Side-chain swaps in a nanobody against a Bacillus GntR regulator

The target is a GntR family transcriptional regulator from Bacillus, possibly a single domain of it. The site spans helices, neighbouring loops and a little strand, mixing leucines with polar and charged residues.

Target sequence: MELFKRTNLDKTELLLLYIMKELEADKAPVKLSYNQLQDYLRANRNTTSKAIKGLKEQGLLSVTVGQGKASNTYQLILGTKV

Starting nanobody (VHH) sequence: EVQLVESGGGLVKPGGSLRLSCAASGFTISTYVMAWFRQAPGKEREFVSAITLRDYEVYVDSVKGRFTISRDNAKNSLYLQMNSLRAEDTAVYYCAARRADAGDAWDVDYWGQGTLVTVSS

In silico complex, binder last:
Amino acid sequence: MELFKRTNLDKTELLLLYIMKELEADKAPVKLSYNQLQDYLRANRNTTSKAIKGLKEQGLLSVTVGQGKASNTYQLILGTKV
Amino acid sequence: EVQLVESGGGLVKPGGSLRLSCAASGFTISTYVMAWFRQAPGKEREFVSAITLRDYEVYVDSVKGRFTISRDNAKNSLYLQMNSLRAEDTAVYYCAARRADAGDAWDVDYWGQGTLVTVSS
Repeated sequence: MELFKRTNLDKTELLLLYIMKELEADKAPVKLSYNQLQDYLRANRNTTSKAIKGLKEQGLLSVTVGQGKASNTYQLILGTKV
Repeated sequence: EVQLVESGGGLVKPGGSLRLSCAASGFTISTYVMAWFRQAPGKEREFVSAITLRDYEVYVDSVKGRFTISRDNAKNSLYLQMNSLRAEDTAVYYCAARRADAGDAWDVDYWGQGTLVTVSS
């Protein structure tokens, strides 16, 4: 159904968006390692990084970088709080 | 000077349709996340819909399947097609723009003046 709707998001970006929505990253920030993201996406690190960048560039995903070895924190932006 | 000017509001019966337009000047909408918000009397302004730089559409649940956001980058304009209108859709509708790299979804850069939509018998 939605898979045939014309969008400019690629397959990995769409999957990442659905994963973040399933994790309720639109309701509260979610801490995830790259290994977890690669496992969810079934993708290597480079493909995972490109999907994250793609969603960031569209304003759909906010990323707070973890210090040192800490995991990053992700927030899905589906609307604007007023 | 940046301006967002909404139009197309009016009085319509329940079940009717309206199409809102938002003309932008002073900036180019193609690099912004464009959005519609609404504010009913006595209520806080709420998110309705957004469209991303690559045309991904986001809707609040209450309007999914009834409202369709779109934009025309050549005309520098944003649209909201509202079908199956209900009394609870009565509100002032605002056009909004935010940069994709703002870091927080509520950090809107530009607001329009609003256009009134009244859904009444």

All structures and binding effects here come from computation, not experiment. Numbering runs sequentially along each chain rather than by an antibody scheme. Each design is built on and compared with the template, the best design so far.

Q: Can swapping Y to M at position 56 and A to L at position 105 be regarded as beneficial for engaging the target?

A: No, the pair is predicted to be highly detrimental. In the template, Y56 in CDR2 lies against target L9, L17 and L60, while A105 in CDR3 meets target I77 and makes a backbone hydrogen bond to T80. Methionine may cover the leucines less well than a broad ring, but the variant has no reliable pose, and either swap could be responsible.

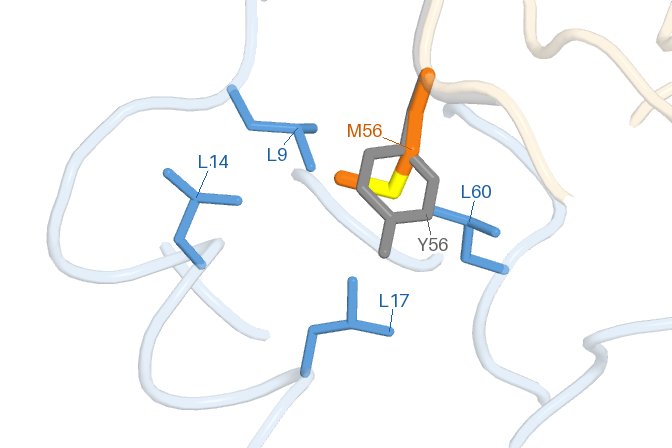
Y to M at position 56, overlaid on the template's pose near target L9, L14, L17 and L60, with the old side chain gray, the new one orange and target residues blue. Dashes in these pictures mark polar contacts in a single prediction; the description keeps to bonds found in a majority of the models.

Q: Could L to Y at position 53 cost the binder some of its grip?

A: Yes, the modelled grip loosens. This CDR2 leucine rests against target Q58. A larger, stiffer tyrosine may fit poorly there, although the variant cannot be placed with enough certainty to tell.

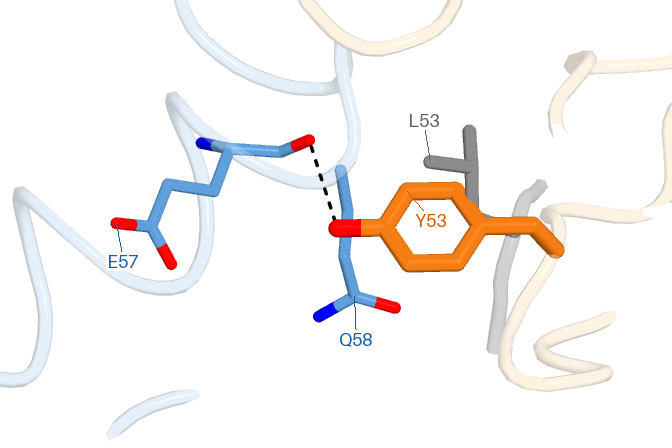
L to Y at position 53, beside target E57 and Q58.

Q: Does swapping R to S at position 54 enhance binding?

A: No, it sharply reduces predicted binding. R54 in CDR2 forms a salt bridge with target E13, has backbone hydrogen bonds with N8 and Q58, and leans on Q58. The variant's pose is uncertain, but serine has neither the charge nor the reach for that bridge, a likely reason for the loss.

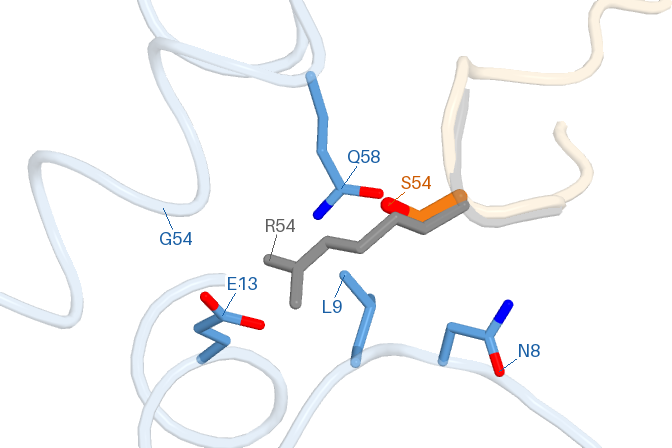
R to S at position 54, overlaid on the template's pose near target N8, E13 and Q58.

Q: In your view, does V to N at position 33 make the binder stick better?

A: No, computed binding becomes much worse. V33 in CDR1 only grazes target Q58 and G59, and the variant has no dependable pose, so contacts explain little. Valine may help support the binding loops in a way that polar asparagine cannot.

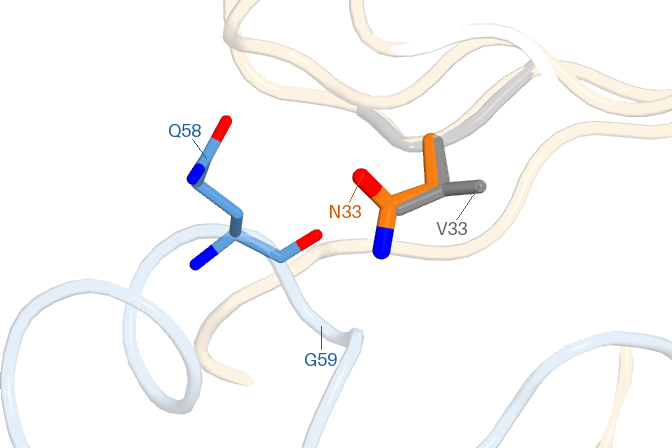
V to N at position 33, overlaid on the template's pose near target Q58 and G59.

Q: Would ordering G to P at position 103 give me a better binder than I have now?

A: Yes, a better binder is predicted, and it becomes the template. The CDR3 glycine's backbone hydrogen bond to target S62 gives way to light proline contacts with S62, Q75 and I77. Binder T52 now presses on target Q58, and binder W106 hydrogen bonds to the backbone of target G79. Meanwhile, binder F37, A100 and A105 lose their packing on target V82, Q58 and I77, respectively. Proline restricts the backbone, so the benefit may come from reseating the loop.

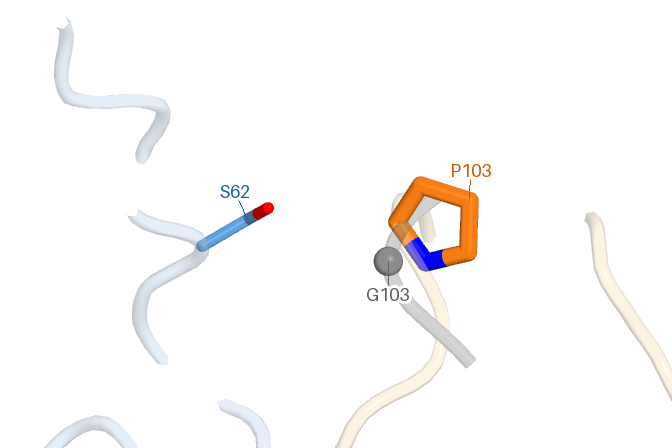
G to P at position 103, beside target S62.

Q: Is it beneficial to combine D to E at position 55 with V to I at position 58?

A: Yes, it is predicted to be beneficial, and both swaps enter the template. In CDR2, position 55 stays acidic and shifts its faint contact from target T7 to N8. Binder I58 keeps valine's contact with target L78 and also reaches L60. Its extra carbon plausibly fills space between these leucines, though neither swap is tested alone.

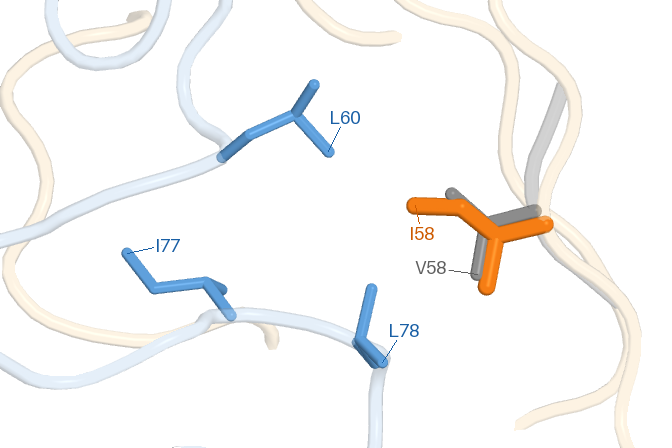
V to I at position 58, beside target L60, I77 and L78.

Q: Could A to N at position 105 with W to S at position 106 weaken the binder's hold?

A: Yes, the predicted hold weakens greatly. In the template's CDR3, A105 sits against target G79, while W106 hydrogen bonds to that residue's backbone and lies against K81. N105 makes no lasting contact, and S106 merely brushes target T80 and K81. Binder framework residues F37 and R45 gain contacts at the target's C-terminal end, apparently too little to offset the lost nonpolar surface.

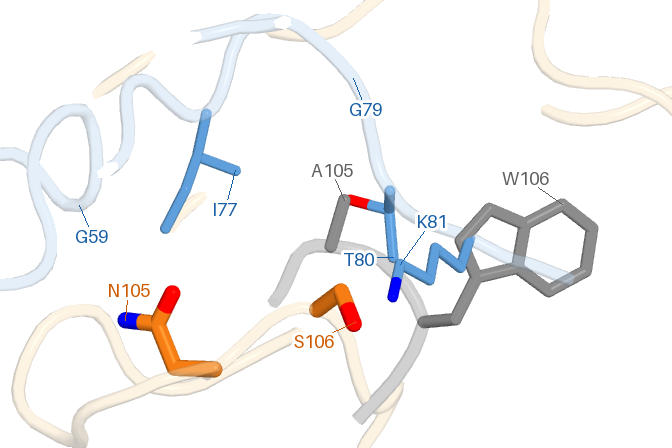
W to S at position 106 and A to N at position 105, near target G79, T80 and K81.

Q: Does the design with Y to L at position 56 and R to M at position 98 bind more strongly?

A: No, its computed binding is far weaker, and no trustworthy pose emerges. It gives up the ring that covers target L9, L17 and L60, along with the CDR3 arginine that hydrogen bonds to the backbone of target G59. Methionine's side chain cannot donate that bond, but the two effects cannot be separated.

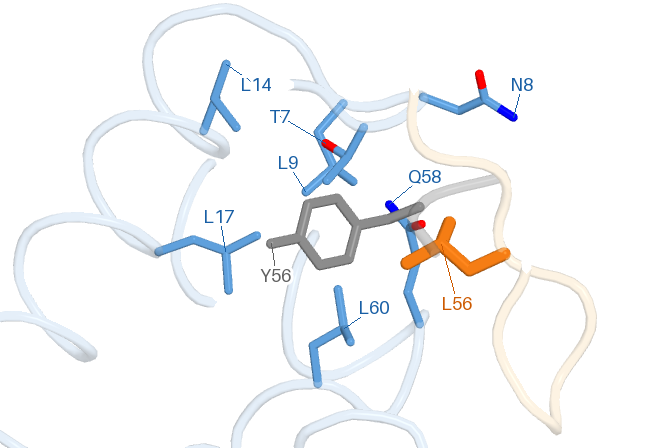
Y to L at position 56, near target L9, L14, L17 and L60.

Q: Would you expect V to Y at position 33 plus R to L at position 54 to make the binder stick better?

A: No, binding is expected to be much worse. Leucine cannot replace the arginine's salt bridge to target E13, and tyrosine adds bulk where valine just skims target Q58 and G59. Lost charge would fit the earlier serine result, but without a reliable pose, crowding at position 33 is also possible.

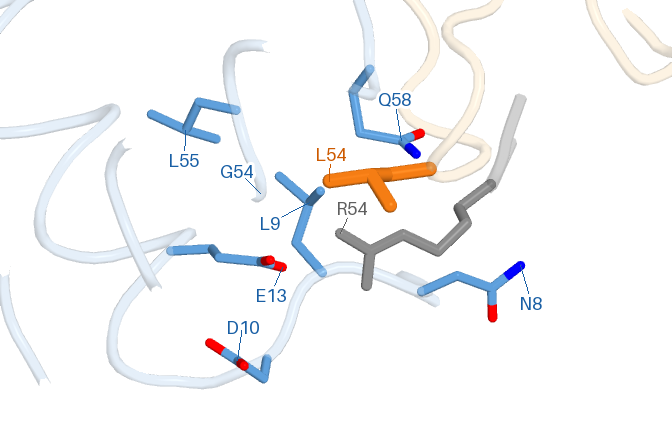
R to L at position 54, overlaid on the template's pose near target N8, E13 and Q58.

Q: Would I get a better binder by ordering E to L at position 55 with D to M at position 104?

A: No, the prediction is a far worse binder. Binder E55 and D104, the latter in CDR3, only brush target N8 and I77, respectively. L55 lightly meets target R6, T7 and N8, and M104 finds no stable partner. Binder R54 gains contacts with target T7 and L9, but binder A105 and W106 lose their packing and hydrogen bond at target G79. Replacing these acids with greasy residues may therefore disturb the loops indirectly.

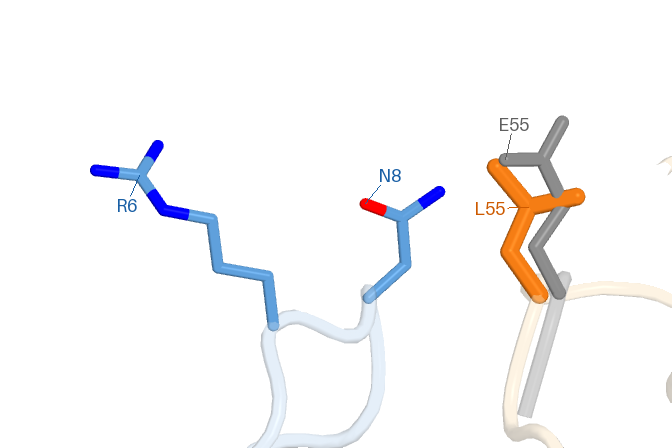
E to L at position 55, beside target R6 and N8.

Q: Can R to T at position 54 with A to Y at position 100 be counted as helpful?

A: No, the pair is modelled as very harmful, with no convincing pose. Threonine is another uncharged replacement for the partner of target E13. In CDR3, A100 sits just within reach of target K56 through G59, where a tyrosine may lack room, though its share of the loss is unknown.

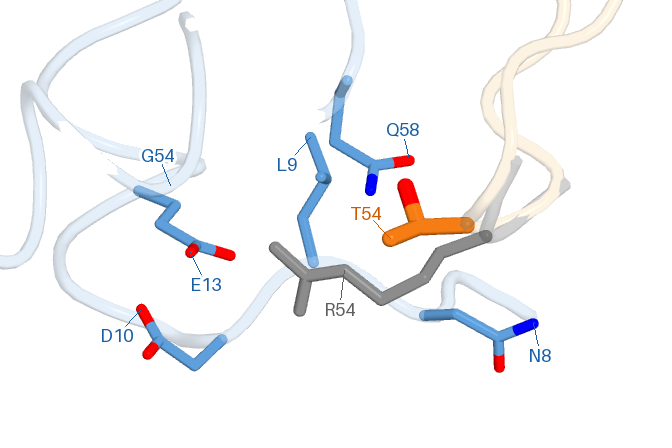
R to T at position 54, overlaid on the template's pose near target N8, E13 and Q58.

Q: Might T to Y at position 52 and R to L at position 98 cost the binder some grip?

A: Yes, the computed grip loosens severely. The small T52 in CDR2 hydrogen bonds to target Q58 and nestles against Q58 and L60. Tyrosine could overfill that space, while leucine lacks the arginine's donor groups for the backbone of target G59. Both are inferences, since the variant's placement is unresolved.

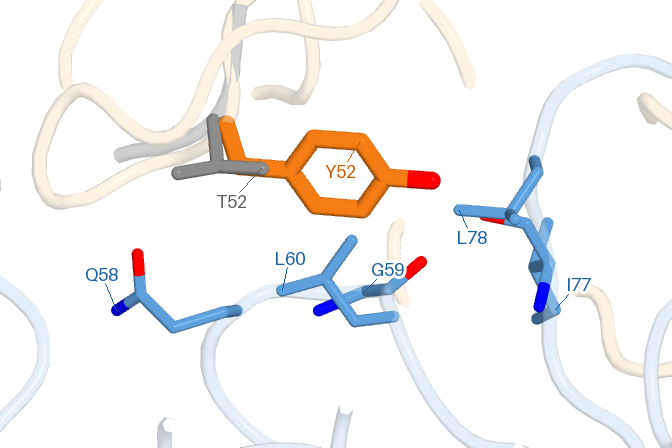
T to Y at position 52, overlaid on the template's pose near target Q58, G59 and L60.

Q: Does L to I at position 53 together with D to T at position 104 enhance binding?

A: No, predicted binding falls steeply. In the template, L53 rests on target Q58 and D104 grazes target I77. Both replacements branch close to the backbone and might alter loop shape, and threonine also removes a charge. With no dependable pose, the contacts do not account for so large a loss.

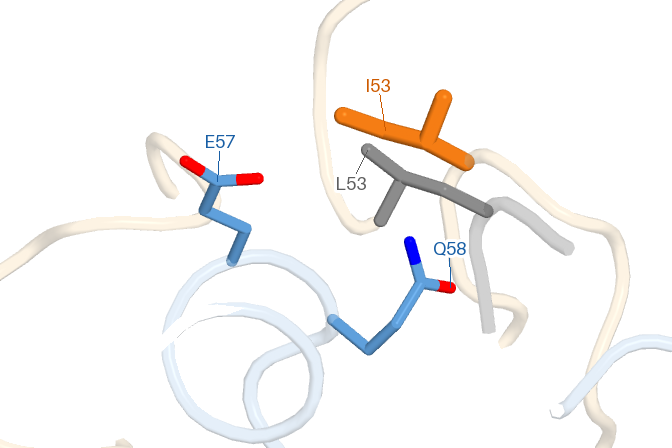
L to I at position 53, beside target E57 and Q58.

Q: Do you think Y to G at position 56 and A to G at position 100 help the binder stick?

A: No, they make modelled binding much worse and leave the pose uncertain. Glycine offers no side chain to target L9, L17 and L60, and position 100 loses its methyl group near target Q58. The glycines may also make both loops floppier.

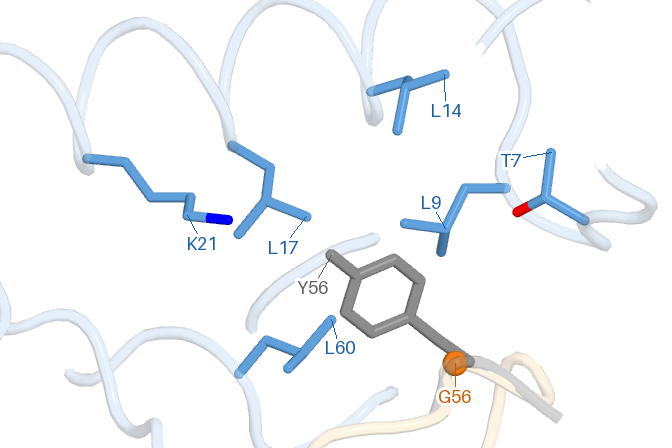
Y to G at position 56, overlaid on the template's pose near target L9, L17 and L60.

Q: Would ordering V to I at position 108 improve on my current binder?

A: No, a roughly equivalent binder is predicted, and the template keeps valine. Neither side chain at this CDR3 position makes sustained contact with the target, so the added carbon presumably has little to act on.

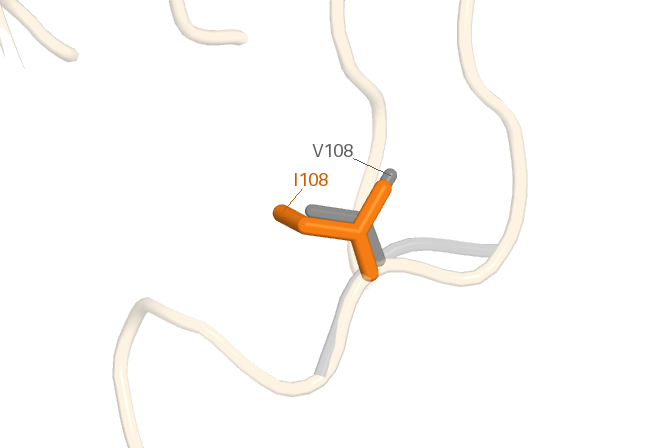
V to I at position 108, with no target residue close enough to be drawn.

Q: Can P to G at position 103 with A to V at position 105 be regarded as beneficial?

A: Yes, the pair is predicted to be beneficial, and both swaps are kept. Glycine, like proline, lightly touches target S62 and I77, and valine, like alanine, sits against target G79. Binder W106 loses its hydrogen bond to target G79 and its packing on K81, so the contacts do not explain the gain. Since proline helps when position 105 is alanine, the preferred residue at 103 may depend on the surrounding sequence.

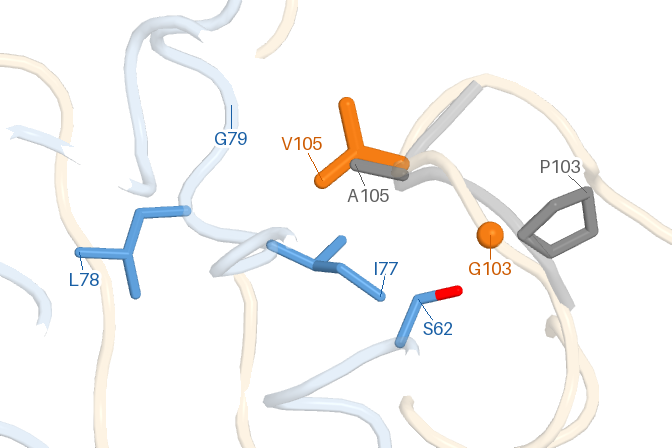
A to V at position 105 and P to G at position 103, near target S62, I77, L78 and G79.

This design is the best overall, with a confidently modelled interface and far better predicted binding than the start. Its net swaps are D to E at position 55, V to I at position 58 and A to V at position 105.

Final sequence: EVQLVESGGGLVKPGGSLRLSCAASGFTISTYVMAWFRQAPGKEREFVSAITLREYEIYVDSVKGRFTISRDNAKNSLYLQMNSLRAEDTAVYYCAARRADAGDVWDVDYWGQGTLVTVSS

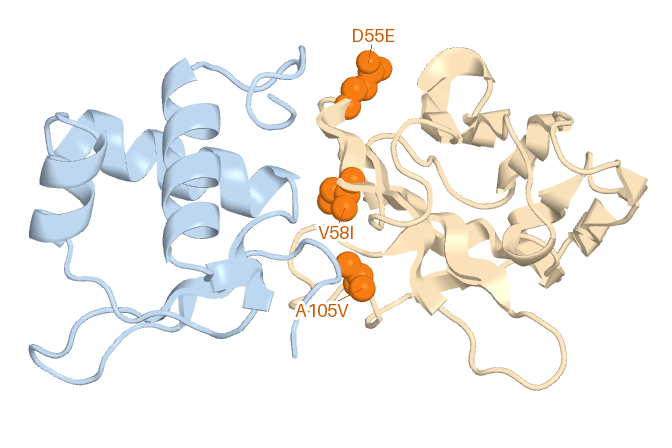
The whole final complex, with the target pale blue, the binder pale orange and side chains that differ from the start as orange spheres.

Against this target, the predictions favor an interface carried mainly by CDR2. They favor arginine at 54 to pair with target E13, with a small hydrogen-bonding threonine at 52 and leucine at 53 around target Q58. The target's leucines suit nonpolar cover: tyrosine at 56 over L9, L17 and L60, and isoleucine at 58 against L60 and L78. Beyond CDR2, binder R98 donates a hydrogen bond to the backbone of target G59, while binder V105 and framework F47 present nonpolar surfaces to target G79. Position 103 can be proline or glycine, depending on context.

The clearest swaps to avoid, each tested alone, are serine at 54, asparagine at 33 and tyrosine at 53. Paired swaps also argue, with less certainty about the cause, against replacing the binder's Y56 or R98, adding bulk at 52 or 100, removing the acids at 55 and 104, or putting small polar residues at both 105 and 106.